The target is a hydrogenase maturation factor from Caballeronia, possibly a single domain of it.

Target sequence: MKRTYAYRGFSIVVETDAAIESSRKTTVGSTDGYFAIVQIATLEGEPITSPVRLTAFGERPFATEADTLMAGHSAGQRIIEDVLNADRDGQSDARK

Starting nanobody, numbered sequentially along the chain: QVQLAESGGGLVQAGGSLRLSCAASGRTVFFLEWGWFRQAPGKERDFVAGINGYSNSIYYADSVKGRFTITRDNYKNTLYLQMDSLKPEDTAVYYCKGHTFDAGRGSSVDVWGQGTLVTVSS

Here is the predicted structure of the unmutated complex.
Amino acid sequence: MKRTYAYRGFSIVVETDAAIESSRKTTVGSTDGYFAIVQIATLEGEPITSPVRLTAFGERPFATEADTLMAGHSAGQRIIEDVLNADRDGQSDARK
Amino acid sequence: QVQLAESGGGLVQAGGSLRLSCAASGRTVFFLEWGWFRQAPGKERDFVAGINGYSNSIYYADSVKGRFTITRDNYKNTLYLQMDSLKPEDTAVYYCKGHTFDAGRGSSVDVWGQGTLVTVSS
């Protein structure tokens, strides 16, 4: 599943990825949960971050797709806040 | 940039208790994941307990469930691990790990502490 959220002038793109060997040819219809892939983009769709993979902790998946989407949305908001603070101060030499 | 420092390790008899601390320093950061791992001599590093910063869900390894309690103090930027009913098999170096976003790189990063030794004698 993939959802896009607007936040403070950016898009948060959250994709859910099933935790079972998604590369398996036949999905048996049960999953052990989901991972979130979160990426921040401009409102025009231009990515401004690398994708960020989220787990419940370490390598464990989230239990439900709803929890996965909520986690990705919340993490995306926090990432945007961090990006906005860094840009306002001009603190990164890599961006000179 | 972000640094993690563990403390509170030591020698304790089986059945005893210890409390580990993991202090975060450097830039103010939001941890996407913040948790404890341990490594016994000659073994792989194993997950112990963790907190997701965006869902506030807490997770434990089966081997420590019911004996260990993870908590976080946002005021002090410190993660705690209360270890009760300690067993000799809990002997390990305990590491604190954080997964956070680095705005300068535009990507997430993992940060590890240096570890604190816990020895449980029978």

All structures and outcomes are computed rather than measured, with each effect inferred by comparing predicted interfaces.

## Design 1: E33K/Y59D

The starting nanobody is the first template, the best design so far. Its E33 (CDR1) hydrogen-bonds to target T55 and the G58 backbone and rests against F57, while its Y59 (CDR2) contacts target A56 and F57. With E33K/Y59D, predicted affinity is severely compromised, and no reliable pose emerges. Reversing one charge and replacing an aromatic ring with a carboxylate could each disrupt recognition of this target loop.

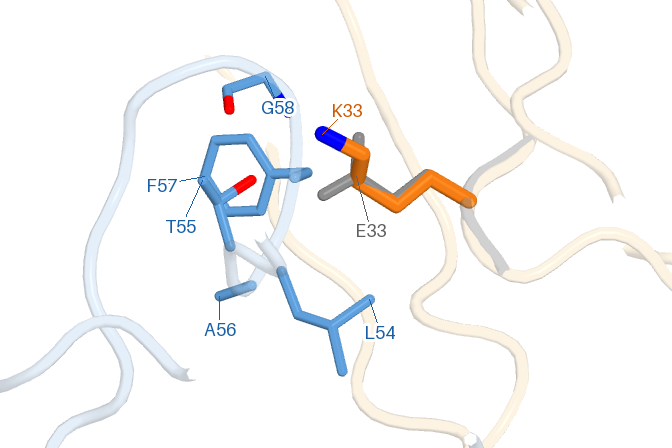
E33K laid onto the earlier pose, with the old side chain gray, the new one orange and target L54 to G58 blue. Throughout, dashed lines are the polar contacts of just the one model drawn; the text counts only contacts that most of the models share.

## Design 2: F101D

F101D alters a CDR3 residue that lies against target T49, V52, I79 and V83. Relative to the template, it is predicted to make the nanobody a much poorer binder. The complex cannot be modelled with confidence, probably because a largely hydrophobic patch offers a carboxylate no compensation for its lost water.

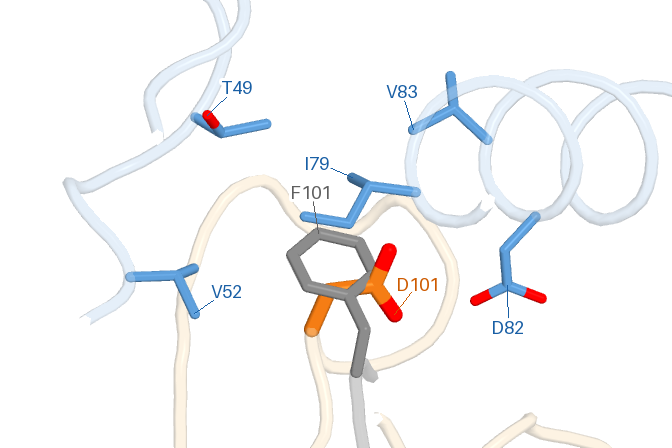
F101D with target T49, V52, I79, D82 and V83.

## Design 3: G53N/A103S

Binder G53 (CDR2) has no persistent contact, and A103 (CDR3) only grazes D82, V83 and A86 on the target helix. Predicted affinity following G53N/A103S turns out higher, and this design becomes the template. N53 brushes target R78, and S103 settles against D82 and V83. Binder Y54 also reaches R78 and binder K97 forms a salt bridge with target E59, although hydrogen bonds to T55 and A56 are lost. A closer fit to the helix may explain the gain, which cannot be assigned to either substitution.

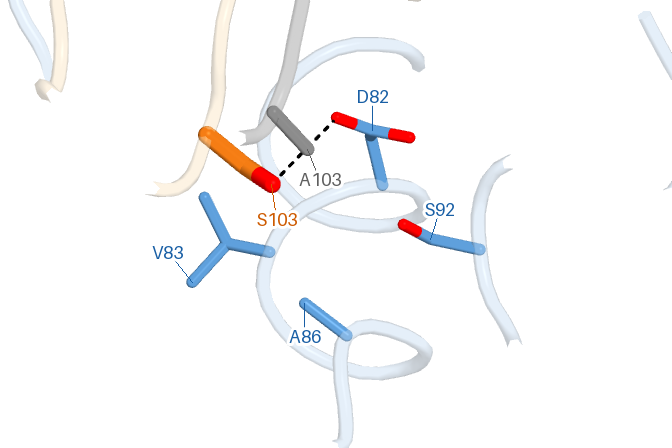
A103S with target D82, V83, A86 and S92.

## Design 4: W34I

W34I replaces a CDR1 residue in marginal contact with target F57. Computed affinity for the target, with the template as reference, decreases. I34 touches F57 just as lightly, but binder Y54 and S103 lose target R78 and D82, respectively. The tryptophan may therefore serve mainly to support the nanobody's own structure.

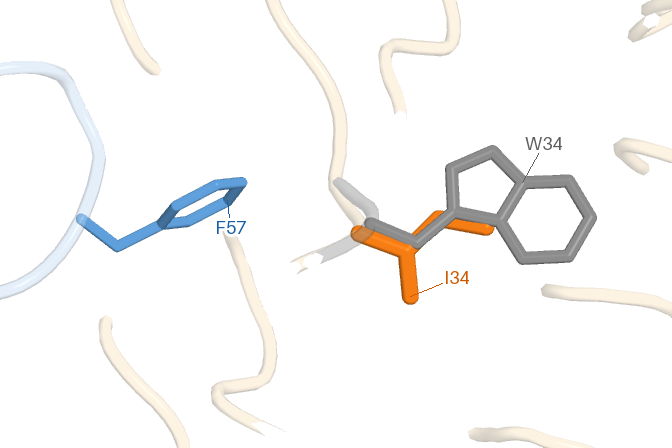
W34I beside target F57.

## Design 5: S103T

Binder S103 rests on target D82 and V83. Introducing S103T lowers the predicted affinity. T103 keeps both contacts and adds A86, while elsewhere hydrogen bonds to the target's T55 and A56 return and the contacts of binder E33 with F57 and Y54 with R78 lapse. These mixed changes give no clear explanation for the loss.

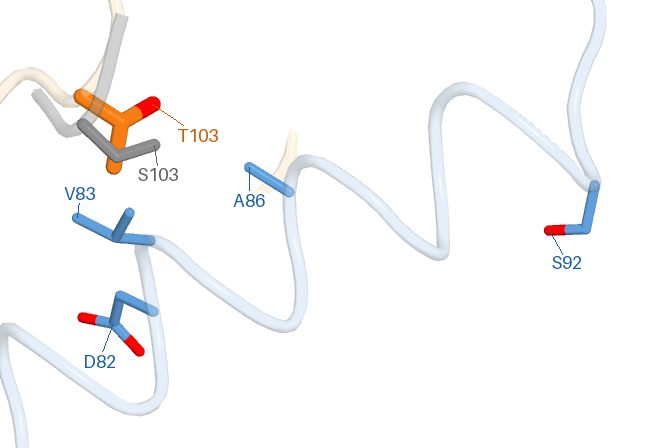
S103T with target D82, V83, A86 and S92.

## Design 6: L32Y/G50I

Binder L32 (CDR1) skims target V52, L54 and I79, and G50 (CDR2) skims F57. For L32Y/G50I, modelled affinity is heavily compromised, with no dependable binding mode. Both substitutions add bulk close to the target, so crowding at either site is plausible.

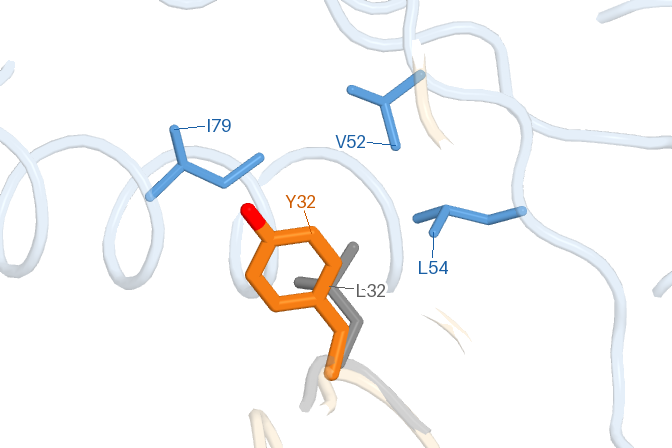
L32Y laid onto the earlier pose, with target V52, L54 and I79.

## Design 7: F30V/G106D

Binder F30 (CDR1) lies against target R78 and D82, and G106 (CDR3) shares a backbone hydrogen bond with target S50. Compared with the template, F30V/G106D yields a far weaker predicted binder, whose placement is uncertain. Valine may be too short to reach the helix, or aspartate may disturb the backbone pairing; the two effects cannot be separated.

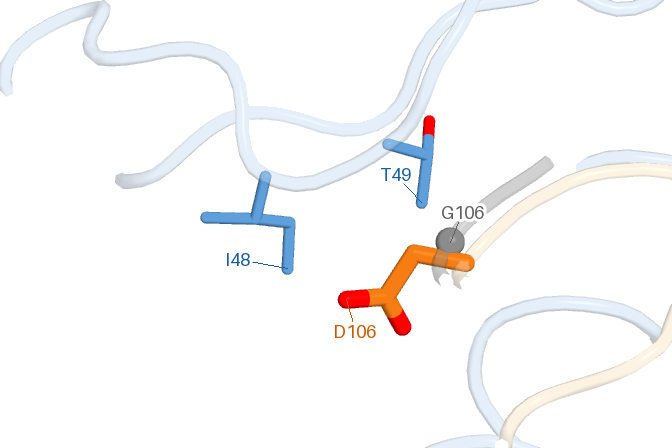
G106D with target I48 and T49.

## Design 8: Y54V

Binder Y54 (CDR2) spans L54 on the target strand and A71, S74, A75 and R78 on the helix. After Y54V, affinity is predicted to be lower. V54 retains only A71, S74 and A75, and the salt bridge from binder K97 to target E59 disappears, although binder E33 regains hydrogen bonds to T55. Valine appears too small to bridge strand and helix as the ring does.

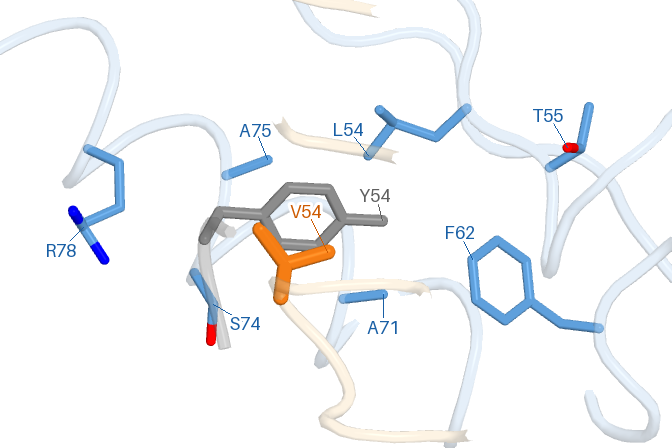
Y54V with target L54, T55, F62, A71, S74, A75 and R78.

## Design 9: T28P

T28P changes a CDR1 residue with no lasting target contact. Measured against the template's prediction, expected affinity decreases. P28 makes no regular contact either, yet the interface gains interactions with target T55 to F57 and loses some with R78 and D82. Proline restricts the backbone and may reshape CDR1, so the effect is probably indirect.

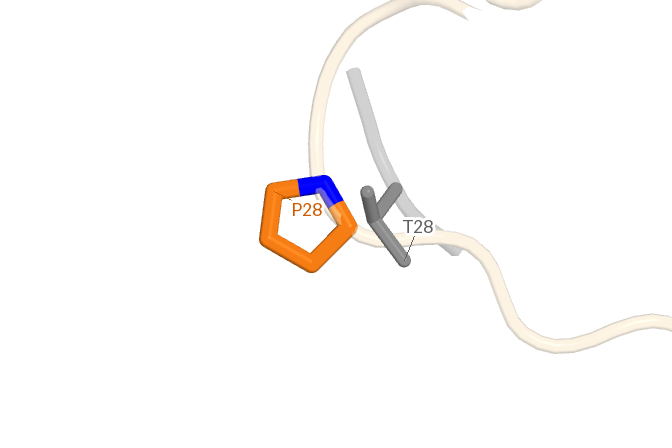
T28P, with the old binder laid onto the new pose and no target residue near enough to draw.

## Design 10: F30L

Binder F30 contacts R78 and D82 of the target helix. Introducing F30L raises the predicted affinity, and the substitution is carried forward. L30 preserves both contacts and adds I79, although binder Y54 loses R78. A flexible aliphatic side chain probably fits this part of the helix better than a flat ring, while keeping a reach that valine lacks.

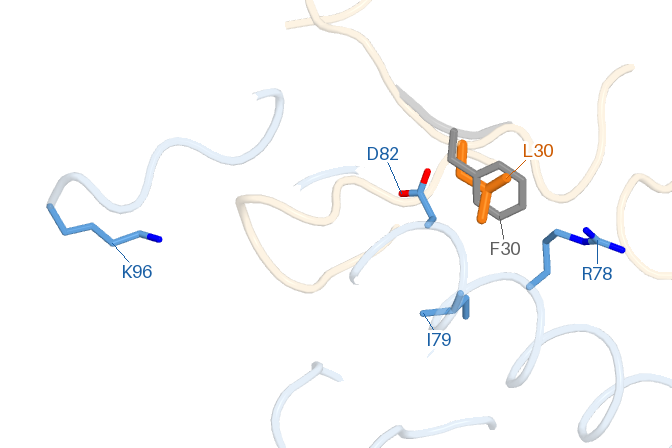
F30L with target R78, I79, D82 and K96.

## Design 11: S103T

S103T is now applied to the L30 template, in which S103 rests on target V83. Predicted affinity is compromised. T103 keeps V83 and hydrogen-bonds to D82, and binder Y54 recovers R78, so the contacts do not account for the result. Since threonine loses in both backgrounds, its β-branch may suit the local CDR3 conformation poorly.

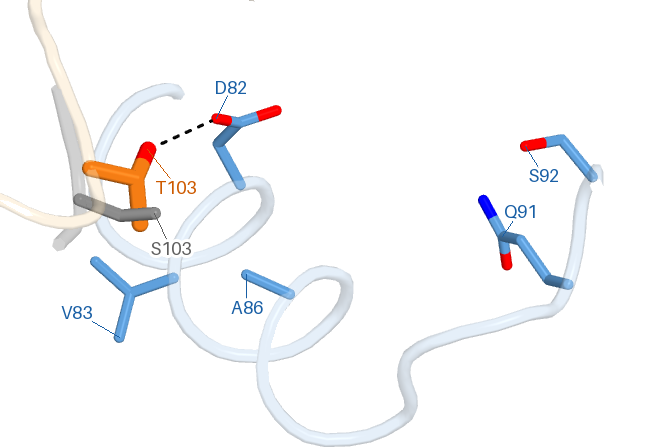
S103T with target D82, V83, A86, Q91 and S92.

## Design 12: F101V

In the template, binder F101 covers target T49, V52 and I79. F101V makes the nanobody a considerably poorer binder in the prediction. It adopts a different pose, with V101 against V52, L54 and I79. Hydrophobicity alone seems insufficient here, and the size and shape of the ring probably help hold the binder in place.

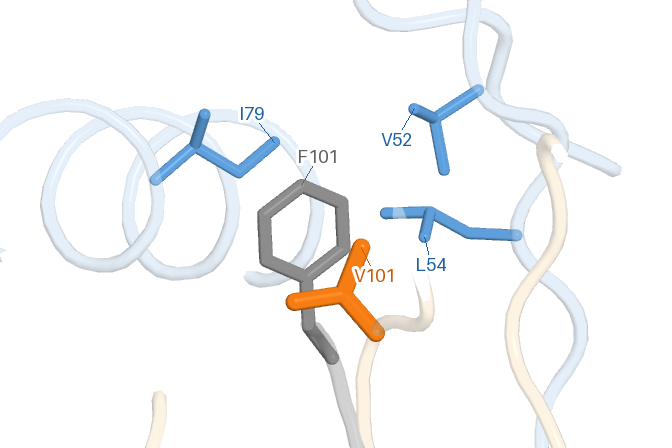
F101V with target V52, L54 and I79, the old binder laid onto the new pose.

## Design 13: S55I/T100V

Neither binder S55 (CDR2) nor T100 (CDR3) touches the target consistently. Computed affinity following S55I/T100V turns out higher, and both substitutions enter the template. I55 meets target A71, extending nonpolar coverage of the helix beside binder Y54, whereas V100 still lacks a stable contact. The new packing is the most visible explanation, but an internal contribution from V100 cannot be excluded.

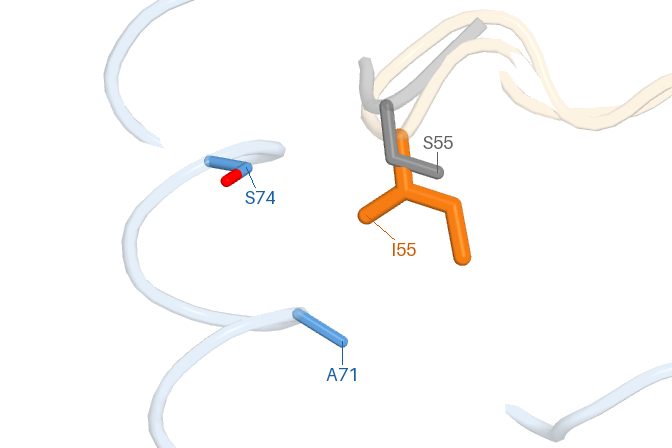
S55I with target A71 and S74.

## Design 14: H99Y/S108A

In CDR3, H99 lightly touches the target strand from V52 to L54, and S108 lies against V52. With H99Y/S108A, predicted affinity falls below that of the template. Y99 hydrogen-bonds to the backbone of target R53, and A108 keeps V52. However, binder framework residues F37 and F47 lose target E59 and G58, respectively, and the K97 salt bridge breaks. These losses may outweigh the new bond and the contacts gained by binder E33.

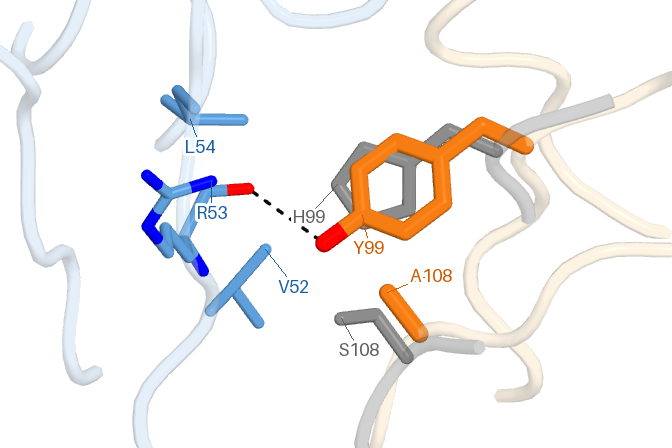
H99Y/S108A with target V52, R53 and L54.

## Design 15: F101Y/S108A

Binder F101 sits on target T49, V52 and I79, with S108 also on V52. Introducing F101Y/S108A sharply reduces the predicted affinity. Both new residues keep those partners, though binder S103 loses V83, so the contacts explain little. The milder loss in design 14, which shares S108A, suggests that a hydroxyl is poorly tolerated in this hydrophobic site, but F101Y is not tested alone.

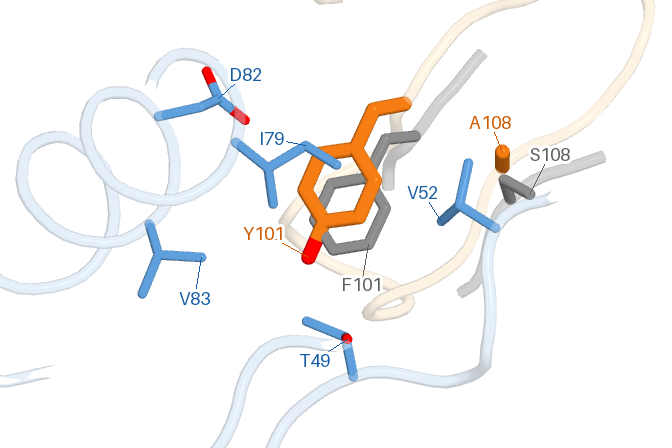
F101Y/S108A with target T49, V52, I79, D82 and V83.

## Design 16: Y54P/S108N

Binder Y54 contacts target L54, A71, S74, A75 and R78, while S108 contacts V52. For Y54P/S108N, expected affinity is greatly compromised. P54 retains A71 and A75 and hydrogen-bonds to S74 through its backbone, and N108 stays on V52. The pose shifts, costing contacts with target D82, G58 and E59. Removing the ring and constraining CDR2 are likely causes, although N108 may contribute.

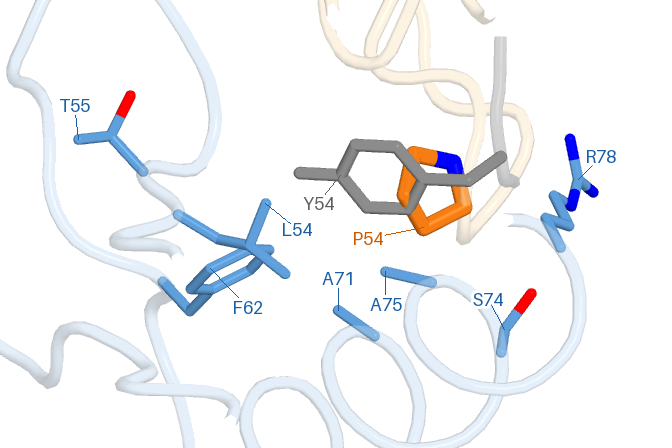
Y54P with target L54, T55, F62, A71, S74, A75 and R78.

## Design 17: L32I/G106L

Binder L32 grazes target V52, L54 and I79, and G106 pairs with the S50 backbone. Relative to the template, L32I/G106L gives a poorer predicted binder. I32 no longer reaches I79, while L106 keeps the backbone bond and adds target I48 and T49. With hydrogen bonds also gained elsewhere, the contacts do not explain the decline; branching at position 32 or the loss of glycine's flexibility might.

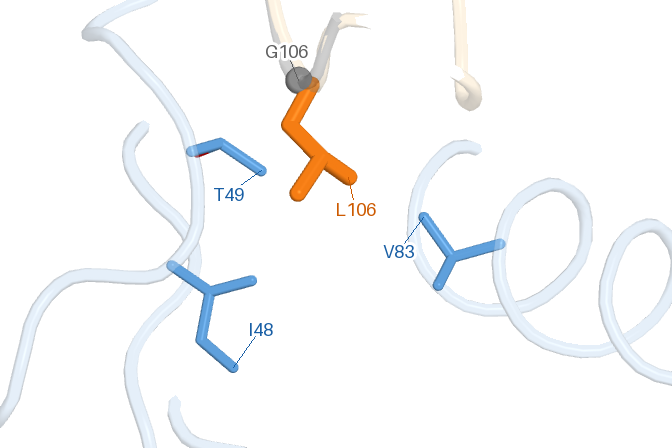
G106L with target I48, T49 and V83.

## Design 18: H99Y/G104R

Binder H99 only brushes target V52 to L54, and G104 (CDR3) has no sustained contact. Modelled affinity following H99Y/G104R turns out lower. Y99 lies against V52 and R53 and bonds to the R53 backbone, while R104 finds no steady partner. As in design 14, the framework loses contacts with target G58 and E59. The recurrence suggests that tyrosine engages the strand at their expense, though neither design isolates it.

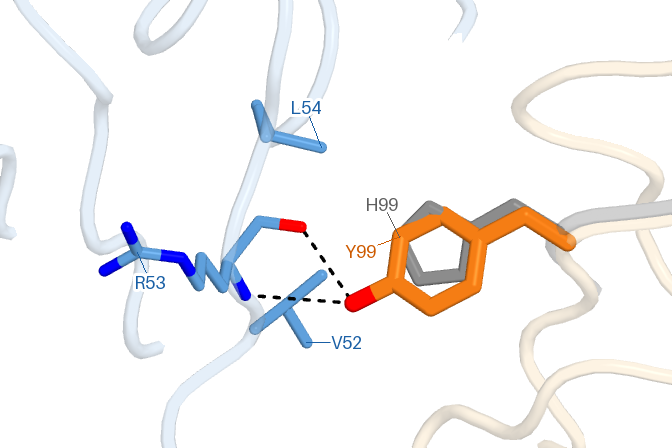
H99Y with target V52, R53 and L54.

## The preferred design and what the target favors

Design 13 is the best overall. It carries F30L/G53N/S55I/T100V/A103S, has a confidently modelled interface and is predicted to bind far better than the starting nanobody.

Final sequence: QVQLAESGGGLVQAGGSLRLSCAASGRTVLFLEWGWFRQAPGKERDFVAGINNYINSIYYADSVKGRFTITRDNYKNTLYLQMDSLKPEDTAVYYCKGHVFDSGRGSSVDVWGQGTLVTVSS

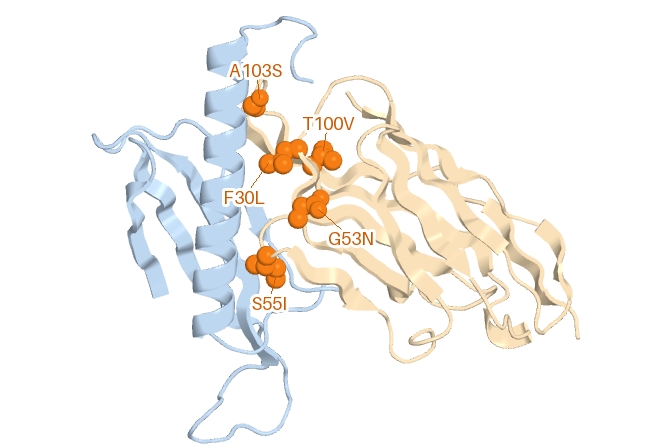
The final complex, with the target pale blue, the binder pale orange and side chains that differ from the start as orange spheres.

The predictions favor a binder that covers the target's strand and helix with closely fitting hydrophobic side chains. Position 101 calls for phenylalanine against target T49, V52 and I79, and position 54 for a large ring linking target L54 to the helix. Leucine is preferred at position 30, against R78, I79 and D82, and serine over threonine at 103, against V83. Binder N53 beside R78 and I55 on A71 are also favored, though each arrives with a second substitution.

Around this core, the favored design pairs the backbone of binder G106 with target S50 and keeps small serine at 108, on V52. It holds the target's F57 to E59 loop with aromatic F37, F47 and Y59 and a salt bridge from K97. Binder D110 remains close to the like-charged E59, and no design alters it.

The predictions disfavor a charged or smaller residue at 101, proline at 28 and the shortening of W34 or Y54. Evidence from paired substitutions also cautions against tyrosine at 99 or 101, added bulk at 32, 50 or 106, and charge changes at 33 and 59. Extra hydrogen bonds repeatedly accompany lower predicted affinity, so preserving the fit of the hydrophobic core appears to matter more than adding them.